The target is a bacterial ABM domain-containing protein. The site is a mostly helical surface with an adjoining strand and loops, and the binder is an antibody Fv.

Target sequence: MVAGNIKVRPDKREEFIALSQTFIEPSRSEPGCISYSFYEDETEANTFLFFEVWRNRLALDEHFQTPYFHEFVEKSPDLLAKPAEITIYKIAETQTL

Starting design: VH: EVQLQQPGPVLVKPGASVRMSCKASGYTFTDYDMNWVKQSHGKSLEWIGIIDPEDGSTKYNQKFKGKATLTVDTSSSTAYMELNSLTSEDSAVYYCTRMYDYTDIDNVENYWGQGTSVTVSS VL: DVVLTQTPLSLPVNIGDQASISCKSTKSINELIQSKYRDWYLQKPGQSPQLLIYLISNRYSGVPDRFSGSGSGTDFTLKISRVEAEDLGVYYCFQHLGVYTFGSGTKLEIK

The two are predicted to dock like this:
Amino acid sequence: MVAGNIKVRPDKREEFIALSQTFIEPSRSEPGCISYSFYEDETEANTFLFFEVWRNRLALDEHFQTPYFHEFVEKSPDLLAKPAEITIYKIAETQTL
Amino acid sequence: EVQLQQPGPVLVKPGASVRMSCKASGYTFTDYDMNWVKQSHGKSLEWIGIIDPEDGSTKYNQKFKGKATLTVDTSSSTAYMELNSLTSEDSAVYYCTRMYDYTDIDNVENYWGQGTSVTVSS
Amino acid sequence: DVVLTQTPLSLPVNIGDQASISCKSTKSINELIQSKYRDWYLQKPGQSPQLLIYLISNRYSGVPDRFSGSGSGTDFTLKISRVEAEDLGVYYCFQHLGVYTFGSGTKLEIK
């Protein structure tokens, strides 16, 4: 599981959203993608979360090699208020209620 | 005790194929990925690829796509690498290695086989 | 793709010297994604490679505290505060996450 916590410069909000929208569906279409979601914090403007679940480390490696991920990495420094916080979680167990 | 056992030296002819084994013991084989590394004499290490033994999925260094094929036999806890269309440039020591996983850094472990020397000669 | 270049390629030292080995990537690696996933390996004569440092600066189990790692961005460094005879061999940096590649190698040898 991957969580990308992002704070965007106020004057770059719309550009960031437009960029992010270009790779949501391509990411969801990757064979190794279980889920891929993009959220904004309702209580803190320009604060975003990518919430991602991948089948295994190899699936995540393939995602990191896609052209749209490379584009995000190249463009995001100019859009962000601070470096993104990317956290990778090893899932021990999953239970769906 | 974790061990990765690889066969001794092999001599093969150009144009042939070779399949080498890496027998794992001392851990649950399907819980950890297996990497393969090439070392030509007097040269640096080259990462060849990785296999997830749980589902057989693979990732290759682009240089080795079409040259190397990684497989596993989970019933014998053995990883395999096949090299096809051998040339003198394929003469090297080949290692199997269980490297740590960047998605699981709480338990960092690293194990290497002793390597298999492949010599391609006419 | 990413190429790791080590300097020097050969490092002759006396026992007790400090040694320093540099590893640089050919691409700017975003600190967001790949810059943390850098390791050092040692291959002693006649042996398989062994992990020495992981995640830039963490010593692997059983590695003496005379070994230290540091770095950020495209550059990372291995230091040996006092070289011992058992430290001789070839040192490789390694990048993983997305792309998996070894550096060119640095041979540590006695003068």

Numbering is sequential along each chain. Antibody residues are marked heavy or light, and unmarked residues belong to the target. All structures and outcomes here come from computer models, with no experimental test behind them.

At the start, heavy Asp33, heavy Tyr102 and light Tyr100 gather around the target's Arg57, and both tyrosines also hydrogen-bond to Asp61. Each trial alters the working design, meaning the best design so far.

## Trial 1

Q: What does light Gly98Arg do in CDR-L3?

A: It is expected to reduce affinity sharply. The glycine backbone hydrogen-bonds to Asp61, whereas the arginine variant cannot be placed reliably on the target. A long, charged side chain may not fit here, and glycine stays.

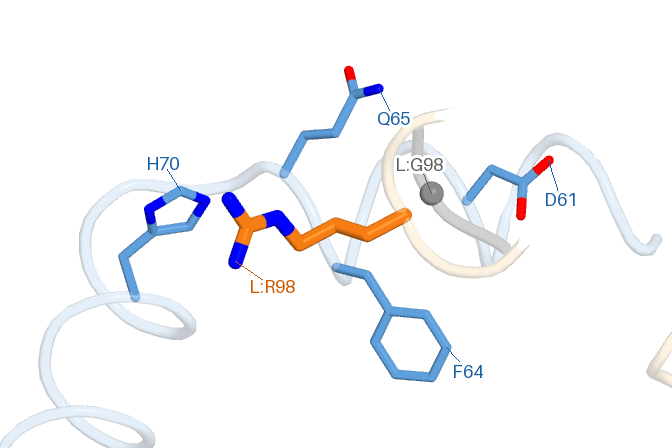
Light Gly98Arg near Asp61, Phe64 and Gln65, with the old side chain gray, the new one orange and target residues blue. These views use one predicted model apiece and draw its polar contacts as dashes; the discussion ignores those that don't recur across predictions.

## Trial 2

Q: How do heavy Tyr100Ser and light Ile33Asn fare together?

A: The pair comes out behind in the prediction and is dropped. Heavy position 100 loses its faint contact with Arg57, and light position 33 trades Phe69 for Ile86. Despite some new contacts elsewhere, Arg57 loses its salt bridge to heavy Asp33 and its backbone hydrogen bond to heavy Tyr102. Either mutation could be responsible.

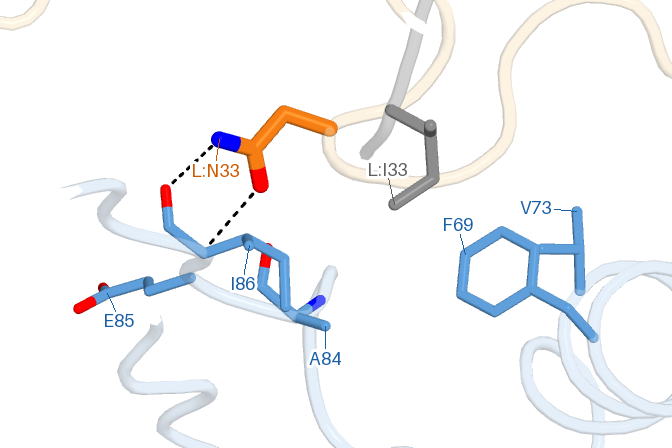
Light Ile33Asn beside Phe69, Val73 and Ile86.

## Trial 3

Q: What follows from light Tyr37Arg with light Tyr100Phe?

A: The variant is far inferior by the score, and both tyrosines stay. Light Tyr37 only grazes Ile88, but light Tyr100 hydrogen-bonds to Arg57 and Asp61. Losing that hydroxyl is a plausible cause, though the mutations are not separated and no dependable complex emerges.

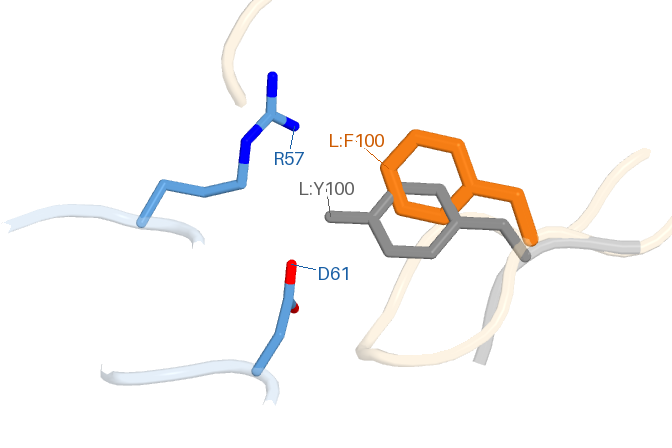
Light Tyr100Phe, overlaid on the earlier pose, near Arg57 and Asp61.

## Trial 4

Q: What happens with light Ile29Tyr and light Asn30Leu in CDR-L1?

A: The modelled interface improves, and both enter the working design. Neither original residue holds a steady target contact. The tyrosine now hydrogen-bonds to the Phe64 backbone and rests against His70 and Val73, while the leucine meets Phe64 and Phe69. Covering this largely hydrophobic patch probably helps, though the credit belongs to the pair.

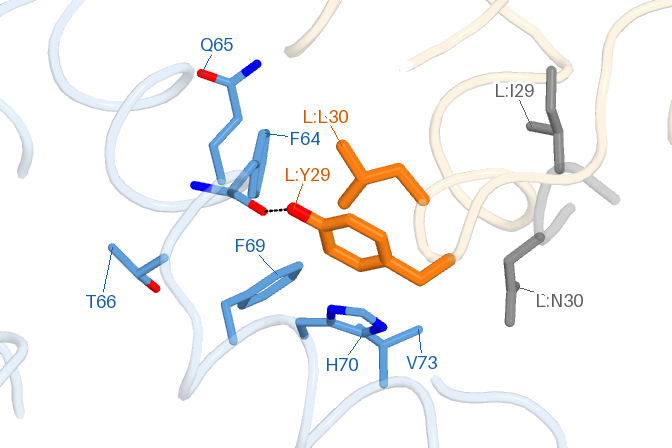
Light Ile29Tyr and Asn30Leu near Phe64, Phe69, His70 and Val73, with the old binder overlaid on the new pose.

## Trial 5

Q: How does heavy Asp101Pro in CDR-H3 affect the design?

A: It is predicted to diminish binding greatly and is set aside. Proline still lies against Arg57 but cannot form the aspartate's salt bridge, and heavy Ile50 loses touch with that arginine. Both the missing charge and proline's rigid backbone may contribute.

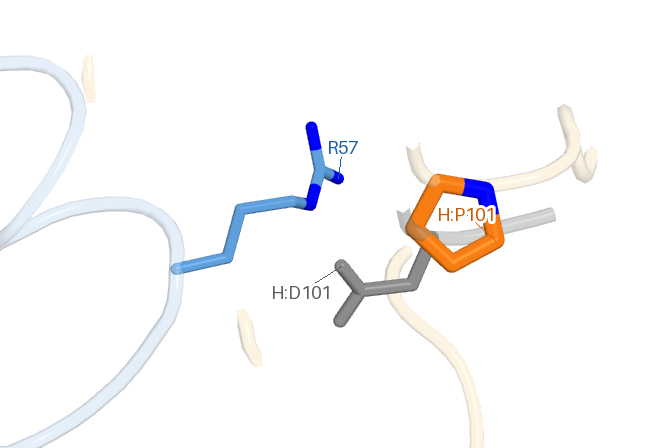
Heavy Asp101Pro next to Arg57.

## Trial 6

Q: What is the effect of heavy Asp33Arg in CDR-H1?

A: It comes out far behind in the prediction, so aspartate stays. The original forms a salt bridge with Arg57, while the variant has no trustworthy pose. Placing a positive charge opposite another probably causes repulsion.

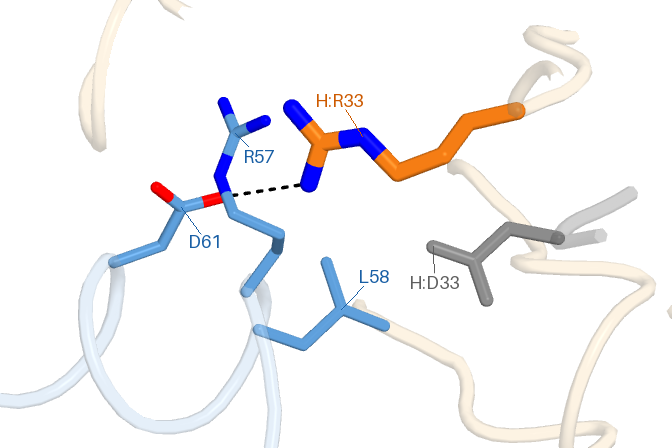
Heavy Asp33Arg with Arg57, Leu58 and Asp61.

## Trial 7

Q: What do heavy Ser57Asn and light Tyr29His do?

A: They are expected to reduce affinity and are not kept. Heavy position 57 gives up its hydrogen bond to Asn56 and merely brushes Leu58. The smaller ring at light position 29 keeps His70 but loses Val73 and the bond to the Phe64 backbone. Either loss could matter.

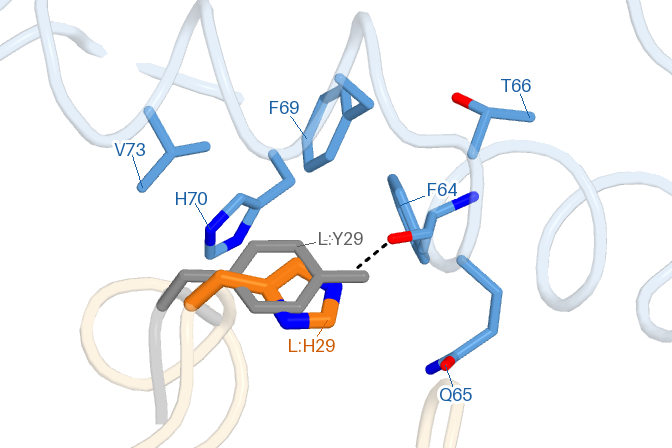
Light Tyr29His near Phe64, His70 and Val73.

## Trial 8

Q: How does light Leu97Glu in CDR-L3 fare?

A: The modelled interface deteriorates markedly, and leucine stays. Leucine sits against Phe64, whereas glutamate only skims Gln65, and heavy Lys59 loses contact with Asp61 and Gln65. A carboxylate is probably a poor partner for the nonpolar Phe64 ring, especially with acidic Asp61 nearby.

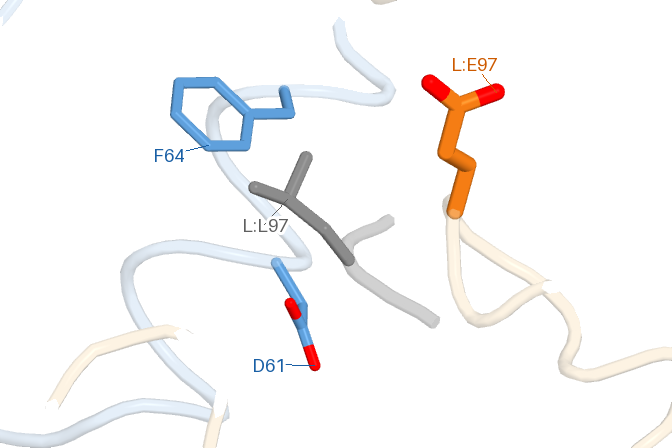
Light Leu97Glu beside Asp61 and Phe64.

## Trial 9

Q: What does light Gly98Ala do?

A: It is expected to enhance affinity and joins the working design. The backbone hydrogen bond to Asp61 survives, and alanine adds contact with Gln65, although light Ile33 leaves Phe69. A methyl group seems to fill a space too small for arginine.

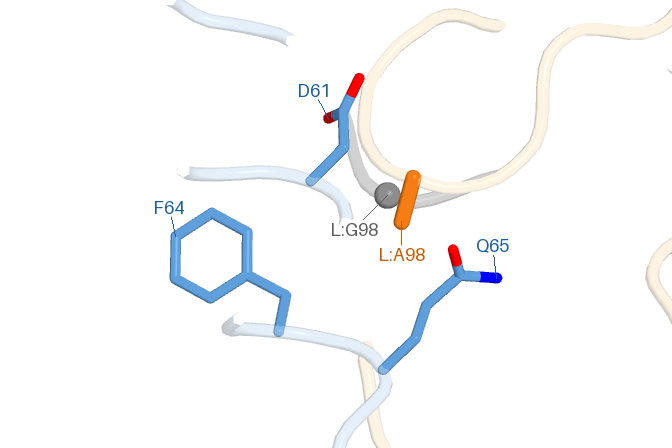
Light Gly98Ala with Asp61, Phe64 and Gln65.

## Trial 10

Q: What comes of heavy Tyr102Phe plus light Leu32Gln?

A: The pair is far inferior by the score and is discarded. Heavy Tyr102 hydrogen-bonds to Asp61 and the Arg57 backbone while nestling against both residues, Leu60, Phe64 and Ile88. Phenylalanine retains only packing with Arg57 and Ile88. Light position 32 has no stable contact before or after, so the missing hydroxyl is the likelier cause.

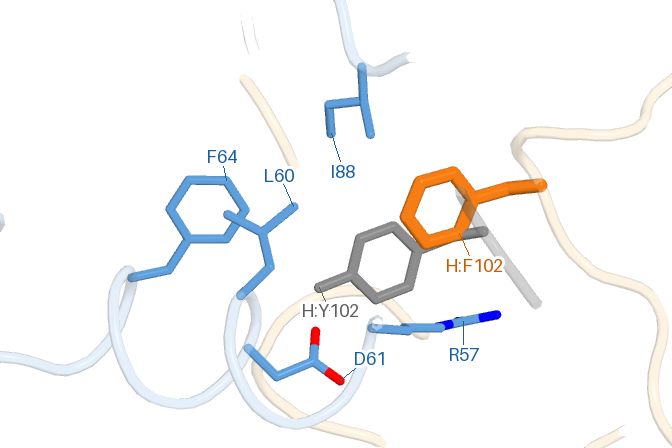
Heavy Tyr102Phe among Arg57, Leu60, Asp61, Phe64 and Ile88.

## Trial 11

Q: What about heavy Tyr102Glu alone?

A: It is predicted to diminish binding substantially, so tyrosine stays. Glutamate forms a salt bridge with Arg57, but the ring's packing and hydrogen bonds vanish, as does the salt bridge from heavy Asp33. Charge pairing apparently cannot replace the tyrosine's fit.

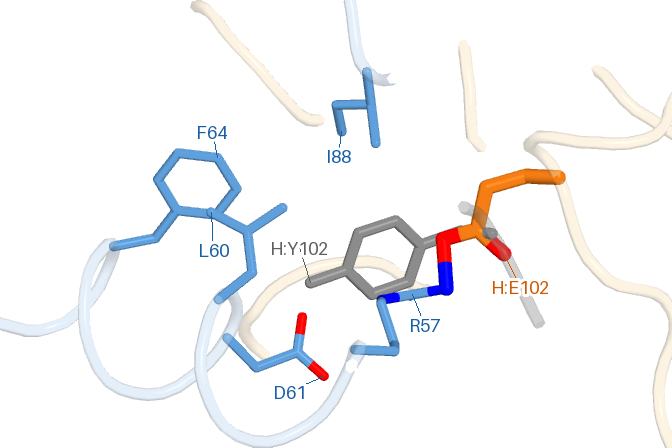
Heavy Tyr102Glu near Arg57, Asp61 and Ile88.

## Trial 12

Q: How do heavy Ile50Trp and heavy Tyr102Asp perform?

A: They come out far behind in the prediction, and neither is kept. Heavy Ile50 in CDR-H2 ordinarily touches Arg57 and Leu58, but the variant's placement is too uncertain to assign contacts. Tryptophan may crowd that spot, while aspartate removes the tyrosine ring and may repel Asp61.

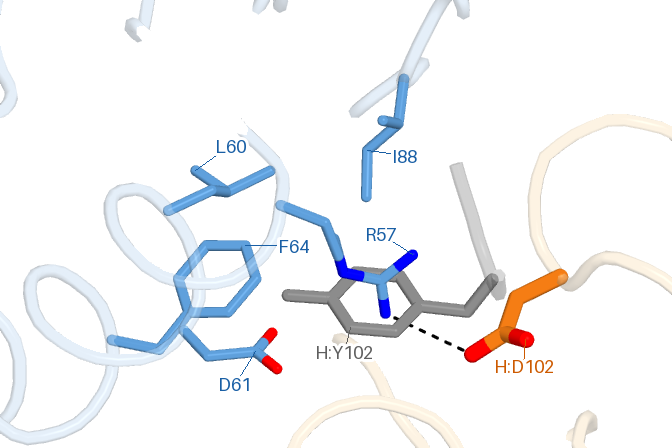
Heavy Tyr102Asp with Arg57, Asp61 and Phe64.

## Trial 13

Q: What results from heavy Asp33Tyr with heavy Tyr102His?

A: The modelled interface deteriorates severely, and the pair is dropped. Heavy Tyr33 contacts Asn56 and hydrogen-bonds to the Arg57 backbone, but the salt bridge is gone. Heavy His102 touches only Arg57 and Ile88, without the former hydrogen bonds. Both changes plausibly contribute.

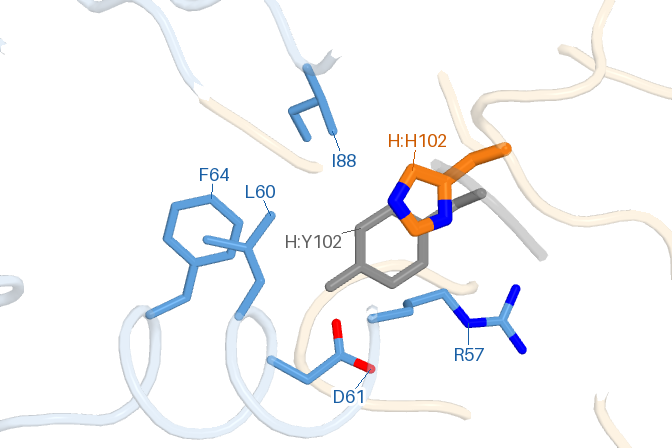
Heavy Tyr102His beside Arg57, Asp61 and Ile88.

## Trial 14

Q: What do heavy Asp101Gln and light Ala98Tyr do together?

A: They are expected to reduce affinity considerably and are not adopted. Glutamine replaces the Arg57 salt bridge with a backbone hydrogen bond. Tyrosine reaches Phe64 and His70 but gives up Asp61 and Gln65. The antibody shifts, perhaps to accommodate the ring, and heavy Asp33 also loses its salt bridge.

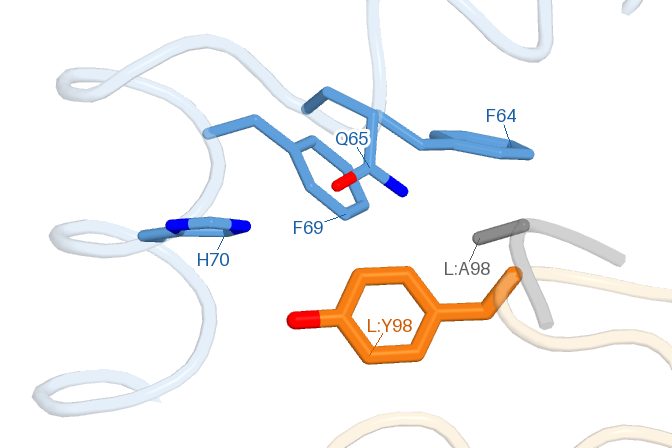
Light Ala98Tyr near Phe64, Gln65 and His70, with the old binder overlaid on the new pose.

## Trial 15

Q: How does light Val99Thr in CDR-L3 fare?

A: It is about level by the score, and valine stays. These similarly sized side chains both just graze Gln65, which may explain why the added hydroxyl matters little.

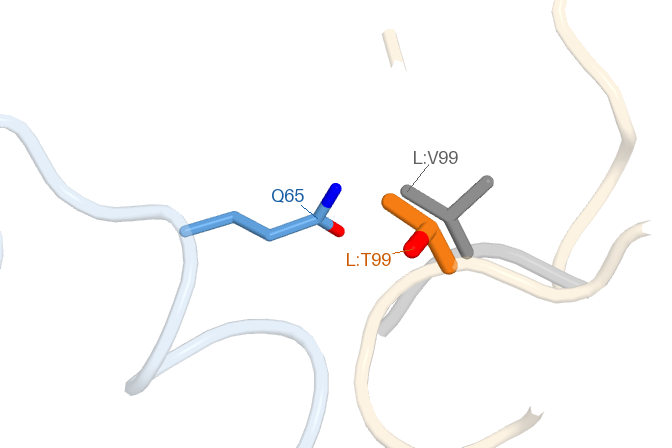
Light Val99Thr next to Gln65.

## Trial 16

Q: What happens with heavy Asp33Tyr and heavy Ile50Phe?

A: The pair is predicted to diminish binding greatly and is set aside. Both rings lie against Arg57 and Leu58, and the tyrosine hydrogen-bonds to the Leu58 backbone. However, the aspartate's salt bridge disappears, along with hydrogen bonds from heavy Asp52 and heavy Ser57 to Asn56 and from heavy Tyr102 to Arg57. Aromatic bulk seems a poor exchange for this polar network.

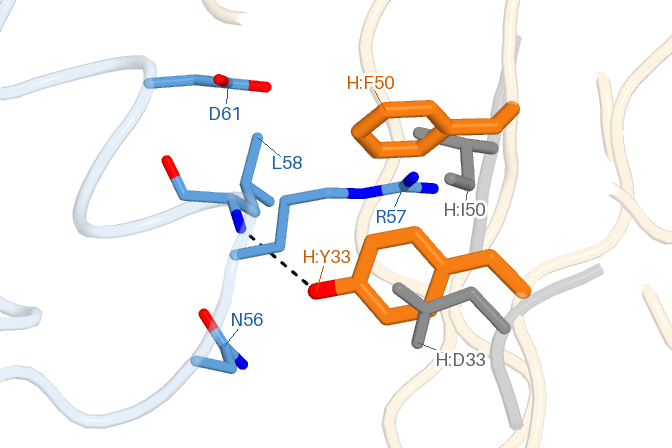
Heavy Ile50Phe and Asp33Tyr with Asn56, Arg57, Leu58 and Asp61.

## The final design

The best design carries light Ile29Tyr, light Asn30Leu and light Gly98Ala, and is far superior to the start by the score.

Final sequence: VH: EVQLQQPGPVLVKPGASVRMSCKASGYTFTDYDMNWVKQSHGKSLEWIGIIDPEDGSTKYNQKFKGKATLTVDTSSSTAYMELNSLTSEDSAVYYCTRMYDYTDIDNVENYWGQGTSVTVSS VL: DVVLTQTPLSLPVNIGDQASISCKSTKSYLELIQSKYRDWYLQKPGQSPQLLIYLISNRYSGVPDRFSGSGSGTDFTLKISRVEAEDLGVYYCFQHLAVYTFGSGTKLEIK

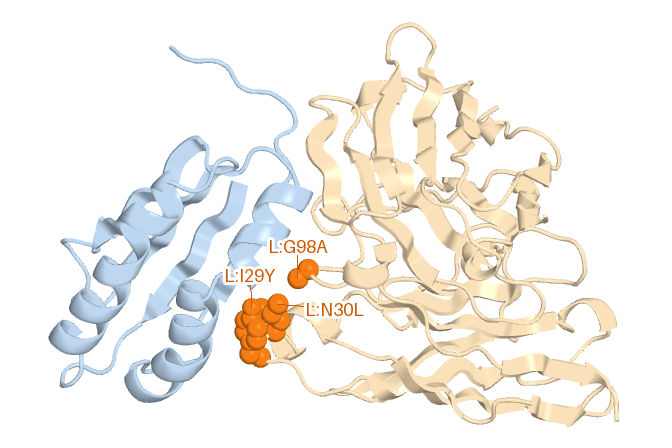
The whole final complex, with the target pale blue, the binder pale orange and side chains that differ from the start as orange spheres.

## What this target wants

The predictions favor a polar core around Arg57 and Asp61. Aspartates at heavy positions 33 and 101 pair with the arginine, while heavy Tyr102 and light Tyr100 supply both rings and hydrogen bonds. Around them, heavy Asp52 and heavy Ser57 bond to Asn56, heavy Lys59 pairs with Glu62, and heavy Asp104 pairs with Lys90, though no trial isolates these flanking residues.

Over Phe64, Phe69, His70 and Val73, the models favor aromatic and hydrophobic cover from light Tyr29, light Leu30 and light Leu97. Light position 98 does best with a small alanine, and light position 99 accepts valine or threonine.

The predictions argue against removing the acids facing Arg57, replacing heavy Tyr102, putting an acid at light position 97 or adding a large side chain at light position 98. Aromatic residues at heavy position 50 also look unfavorable, though that evidence comes only from paired mutations.